An exposed glutamate projects from one helix of the target, an ArsR family transcriptional regulator from the Asgard group of archaea. The site around it extends to a tyrosine and an arginine on a second helix, and to a pair of strands joined by a histidine-bearing loop.

The target sequence is: MPGMKEKLDRSEAILKKKRNTRQGLKMRNKILKYLFEAETHRATAPEIAENIDESYRVVTYHLSNMLQEKVVEKEKHSHINIWKITGLGQQTIRKWIEQNSKKD

The starting design, a helical minibinder of 92 residues, is: SEEEVREARRIVRRRFRERREDYIRFLRDEVASAAAEALARGEVTEEEIEDRLYDAARYLILAILRKNGLKPPAKDELRLLVAETIAWMREQ

Co-folded model of the target and the binder:
């Protein structure tokens, strides 16, 4: 059986995962909201990063994860990636916007 | 105008100083991607690498200007702003 120290270590790891998931969801929603509201539903990572006031590193990390979740797509244009929100991504952020509008 | 370009330069340099490591990483990653793509084709040219650096810096500068409410400079002015920013950054 695991000892007291091992139980505490696992509990701390679980709490860290929950906190990271909440912050990660906030970041993904900021990115999706920006893309959804963009005229062409498209933006480069620098454009996103500057407009939501986050680092390029954080933005590209989440864009990569969101690509795997199929809420964004990647288009190559003029030697840089253009990120586009998908229909699934639009459904996701539309629900979030509606929920936040009711609270506000 | 010269005044608009001067303001754009000031804002771009201020932002590059504030987030230097993040911007250097972005530019370095874009150049590394270009080098990897060219190697996969069997040839890497310095011109292709410089074109990728230029395009990456251009997109970054345009994003900075847009965030600060500035219209993009005219094509020729933008070209010069991007080139001088790259040169300035290399001197740092």

Every structure and effect described here is a computational prediction, and binding was never measured. Each mutant is compared with the baseline, the best design up to that point.

R52M/K67R alters the binder's second helix, where Arg52 contacts the target's His79 close to the like charge of Lys76, and Lys67 hydrogen-bonds to the target's Glu50 backbone. The pair is computed to be favorable and becomes the baseline. Met52 still packs against His79, and Arg67 preserves the lysine's contacts. Relief of repulsion near Lys76 is a plausible cause, though neither mutation is tested alone.

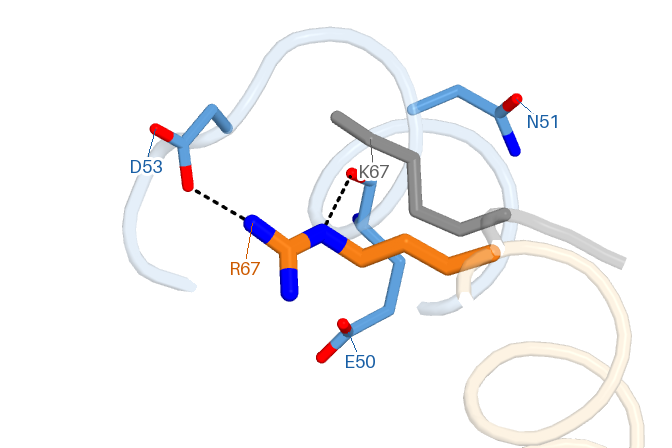
K67R beside the target's Glu50, Asn51 and Asp53, with the old side chain in gray, the new in orange and target residues in blue. Here and below, any dashes link polar atoms that lie close in one sampled model; a bond that most other predictions lack is treated as absent in the text.

E30V/E37L replaces two acids on the first helix: Glu30, which packs on the target's Ile80 and hydrogen-bonds to Asn81, and Glu37, which forms a salt bridge with the target's Lys76. The computed effect is strongly unfavorable. Both new side chains merely graze the histidine loop, and the likely cost is the loss of polar bonds that hydrocarbon cannot make.

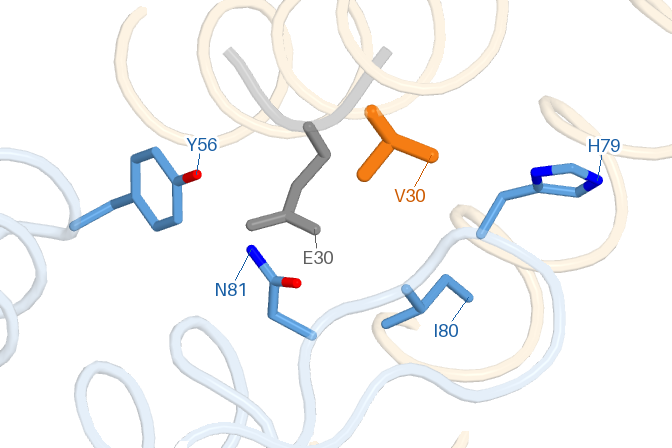
E30V with the target's Tyr56, His79, Ile80 and Asn81.

In R15L/E37D/M52E/I64L, the outgoing Arg15 pairs with the target's Glu50 and Asp53, Glu37 with Lys76, while Met52 rests on His79 and Ile64 brushes Glu50. This combination is computed to be highly unfavorable, and no reliable complex emerges. Leucine cannot replace arginine's charge, and aspartate may fall short of Lys76, but the damage cannot be apportioned.

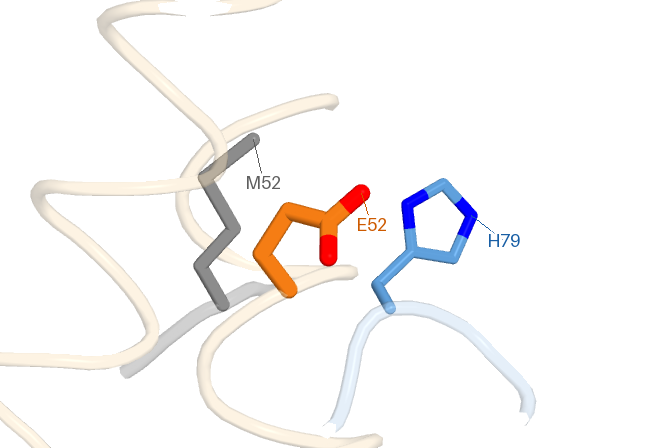
M52E next to the target's His79.

M52H/I64R changes just the methionine on the target's His79 and the isoleucine at the edge of its Glu50. It is computed to be very unfavorable, leaving the binder's placement uncertain. The modest original contacts do not explain so large an effect.

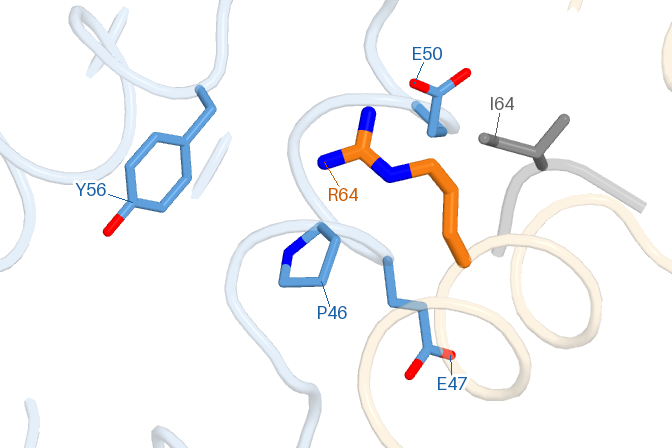
I64R, overlaid on the baseline pose, with the target's Pro46, Glu47, Glu50 and Tyr56.

F26Y/D55E modifies Phe26, which lies against the target's Pro46 and Tyr56, and Asp55, which touches Ser78 and hydrogen-bonds to His79. Together they are computed to be favorable, and both are carried forward. Tyr26 retains the ring's packing, while the binder's Glu55 now lies on the target's Ile80. The longer acid may fit the loop better, although the added hydroxyl could also contribute.

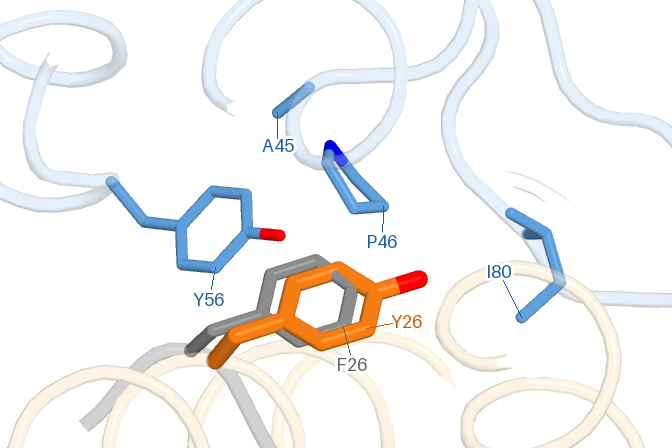
F26Y among the target's Ala45, Pro46, Tyr56 and Ile80.

Y26R/Y59R exchanges two binder rings, one on the target's Pro46 and Tyr56, the other on its Thr44 and Ile80. The result is computed to be severely unfavorable. No dependable pose is found, perhaps because flexible, charged arginines cover these largely nonpolar surfaces poorly.

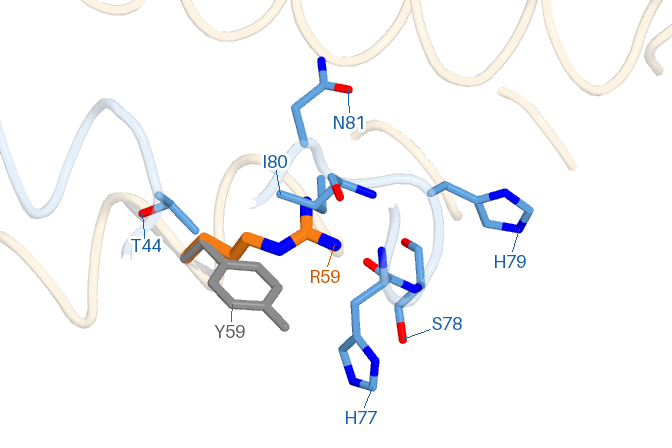
Y59R, superimposed on the baseline pose, with the target's Thr44 and His77 through Asn81.

R25Q/E30A removes Arg25, which sits against the target's similarly charged Arg57, and Glu30, the partner of the target's Asn81. The pair is computed to be roughly neutral and is not adopted. Gln25 packs on Arg57 without repulsion, whereas Ala30 loses the hydrogen bonds and scarcely reaches Ile80. A gain and a loss may be cancelling.

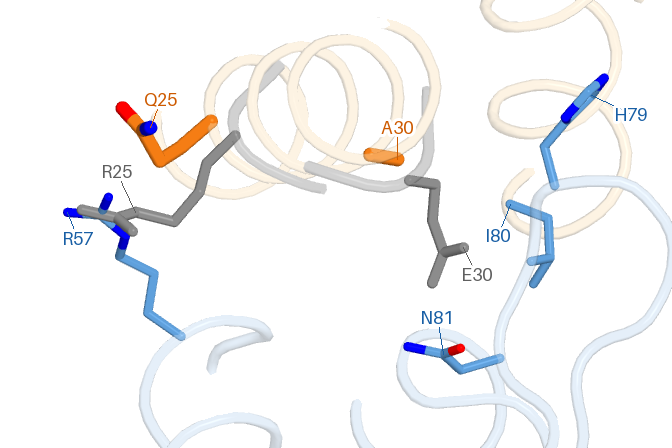
R25Q/E30A with the target's Arg57, His79, Ile80 and Asn81.

With E30Y/Y59S, a ring replaces the glutamate bonded to the target's Asn81, and a serine replaces the ring on its Thr44 and Ile80. The exchange is computed to be deeply unfavorable. The model cannot place the binder with confidence; lost hydrogen bonds and lost packing are both plausible causes.

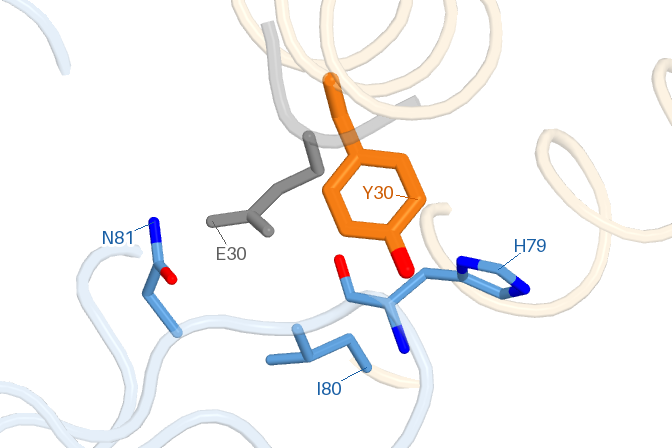
E30Y near the target's His79, Ile80 and Asn81.

D22F/Y26F/L60Q/R67K involves three binder residues that touch the target's Tyr56, along with the arginine on its Glu50. Of these, Asp22 also hydrogen-bonds to the backbone of Tyr56 and Arg57. A large unfavorable effect is computed, with no trustworthy pose. Since Phe26 and Lys67 were tolerated in the starting design, suspicion falls on losing Asp22's hydrogen bonds or Leu60's nonpolar packing.

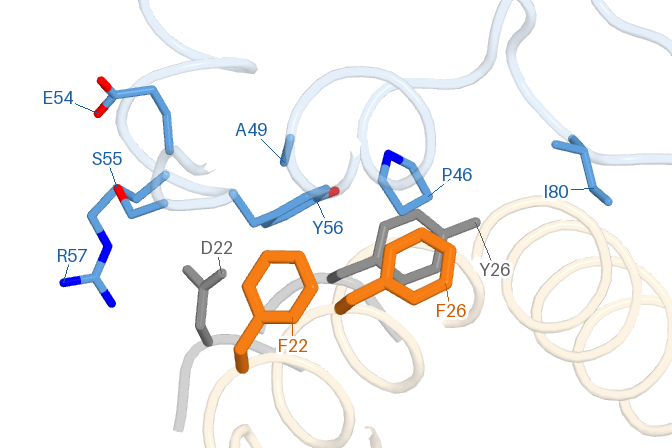
D22F/Y26F with the target's Pro46, Ala49, Glu54 through Arg57, and Ile80.

R19K/R25E/S33V/I64K alters Arg19, which bridges the target's Glu50 and Asp53; Arg25, beside Arg57; Ser33, hydrogen-bonded to Lys76; and Ile64, on the fringe of Glu50. On balance it is computed to be unfavorable. Glu25 and Lys64 form new salt bridges with Arg57 and Glu50, respectively, but Lys19 keeps only a bond to the target's Glu54 backbone and Val33 makes no lasting contact. The new ion pairs apparently fail to repay the losses.

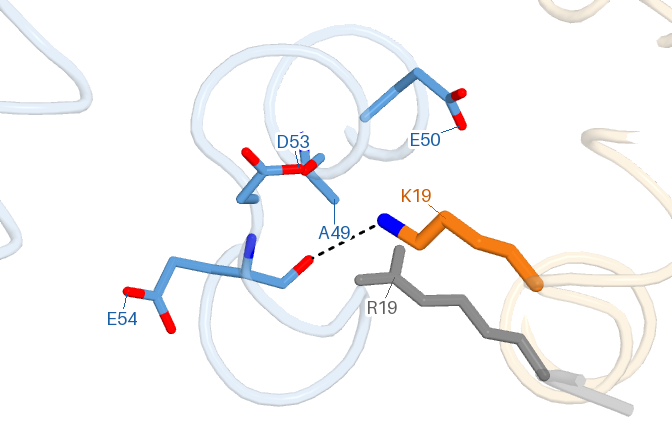
R19K with the target's Ala49, Glu50, Asp53 and Glu54.

Both residues replaced in R15H/Y23R engage the target's Glu50, Arg15 through a salt bridge and Tyr23 through a hydrogen bond. The mutant is computed to be strongly unfavorable and has no well-defined binding mode. Histidine is shorter and mostly uncharged, and a new arginine elsewhere seems to be no substitute, especially as it removes the ring that also packed on the target's Tyr56.

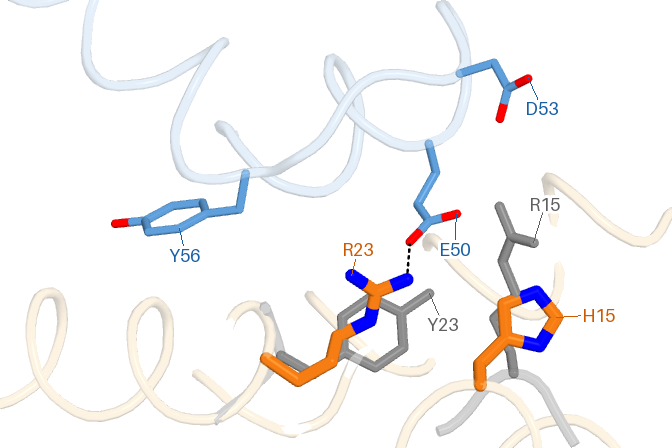
R15H/Y23R with the target's Glu50, Asp53 and Tyr56.

D22W/E37Q takes away the aspartate bonded to the target's backbone at Tyr56 and Arg57, and neutralizes the glutamate paired with its Lys76. These mutations are computed to be highly unfavorable. The complex is too uncertain to inspect, but tryptophan cannot mimic a small hydrogen-bond acceptor, and glutamine cannot form a salt bridge.

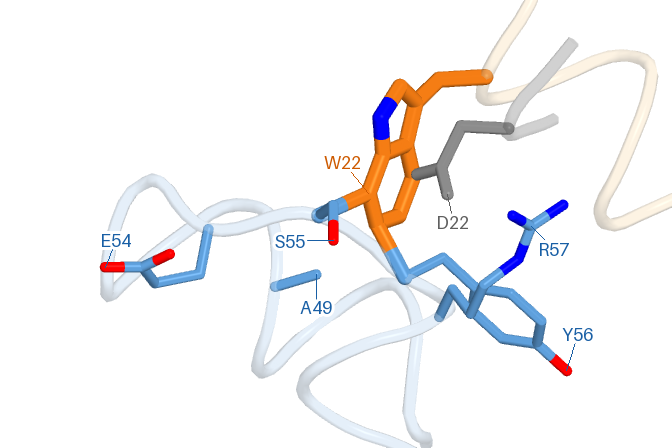
D22W with the target's Ala49 and Glu54 through Arg57.

R19S/E55V shortens the arginine spanning the target's Glu50 and Asp53 and the glutamate resting on its Ile80. Here the computed outcome is very unfavorable. Val55 packs on Ser78 and Ile80, but Ser19 has no persistent partner, and the binder's Arg15 loses Asp53. Weaker pairing with the acidic patch is the likelier explanation.

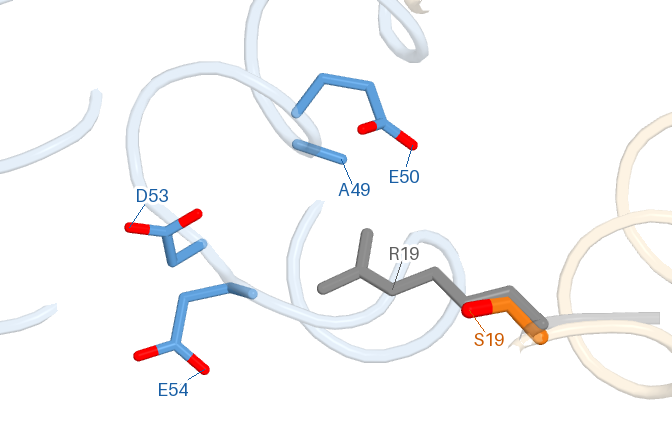
R19S with the target's Ala49, Glu50, Asp53 and Glu54.

R25Q, by itself, replaces the arginine lying against the target's Arg57. It is computed to be favorable and joins the baseline. Gln25 packs on the target's Tyr56, and the removal of charge repulsion probably accounts for the gain. Comparison with the neutral R25Q/E30A mutant also implies that E30A carries a cost.

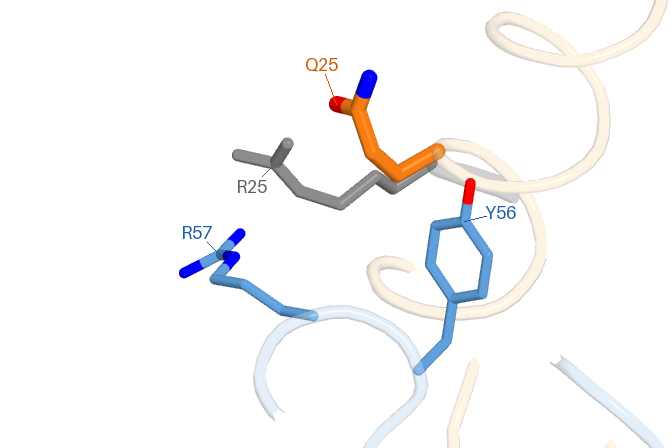
R25Q beside the target's Tyr56 and Arg57.

A56Y enlarges a binder alanine that only just reaches the target's Ile80. This single mutation is computed to be strongly unfavorable. The new ring packs on His79 and Ile80 and hydrogen-bonds to the His79 backbone, yet the binder's Glu30 loses its hold on Ile80 and the Asn81 backbone, and Asp29 loses a hydrogen bond to the target's Tyr56. The added bulk seems to displace more valuable contacts.

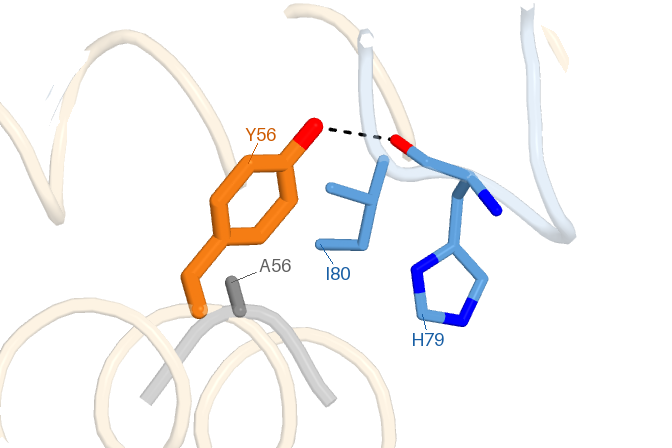
A56Y against the target's His79 and Ile80.

E7R/A63Y/R79Q/I86V combines a change at Ala63, which touches the target's Glu47, with three at binder positions that have no stable target contact. The set is computed to be favorable and is retained. Tyr63 packs along Glu47 and Glu50 and hydrogen-bonds to the latter, while the other three remain out of contact. The tyrosine is thus the likeliest contributor, though indirect effects of the others cannot be excluded.

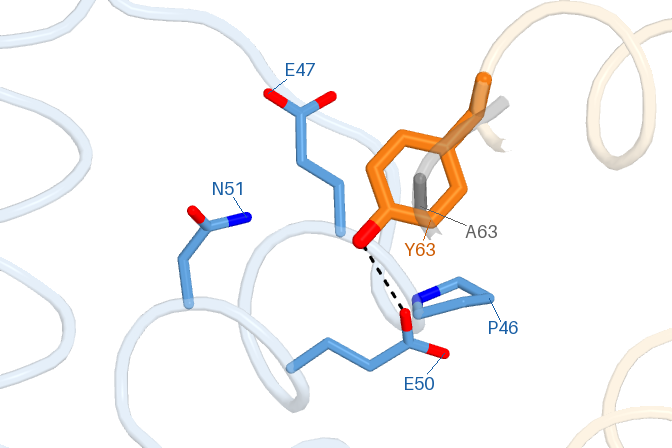
A63Y with the target's Pro46, Glu47, Glu50 and Asn51.

This mutant is the best design overall, computed to be far more favorable than the start and to have a confidently modelled interface. It carries E7R/R25Q/F26Y/R52M/D55E/A63Y/K67R/R79Q/I86V.

Its sequence is: SEEEVRRARRIVRRRFRERREDYIQYLRDEVASAAAEALARGEVTEEEIEDMLYEAARYLILYILRRNGLKPPAKDELQLLVAETVAWMREQ

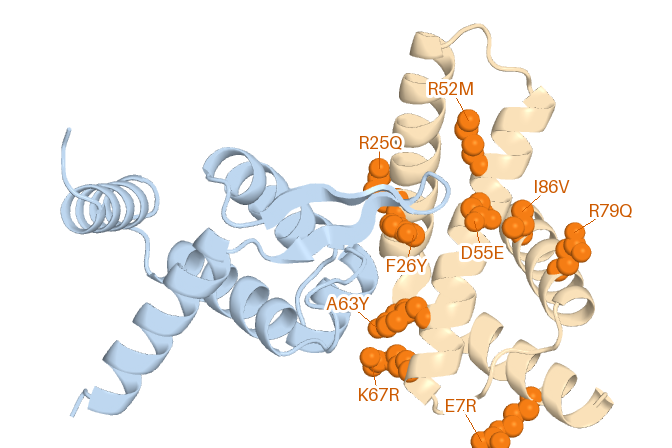
The final complex, with the target in pale blue, the binder in pale orange and side chains that differ from the start as orange spheres.

The predictions favor a binder that surrounds the target's Glu50 with long cations and hydrogen-bond donors: Arg15, Arg19, Tyr23 and Tyr63, with Arg66 pairing with the neighboring Glu47. Around the target's Pro46 and Tyr56, they favor an aromatic ring at binder position 26, nonpolar Leu60, and a compact acceptor, Asp22, facing the backbone. Along the strands and loop, the preferred binder residues are Glu30 for Asn81, Ser33 and Glu37 for Lys76, and Glu55 and Tyr59 to cover Ile80.

The changes to avoid include positive charge at binder position 25, where neutral glutamine does better beside the target's Arg57, and probably also at 52, near Lys76. Shortening the arginines at 15 and 19, or replacing the acids at 22, 30 and 37, appears costly, although that evidence comes from combined mutations. Binder position 56 is predicted to be better left small, since a large ring there gains contacts at the expense of its neighbors.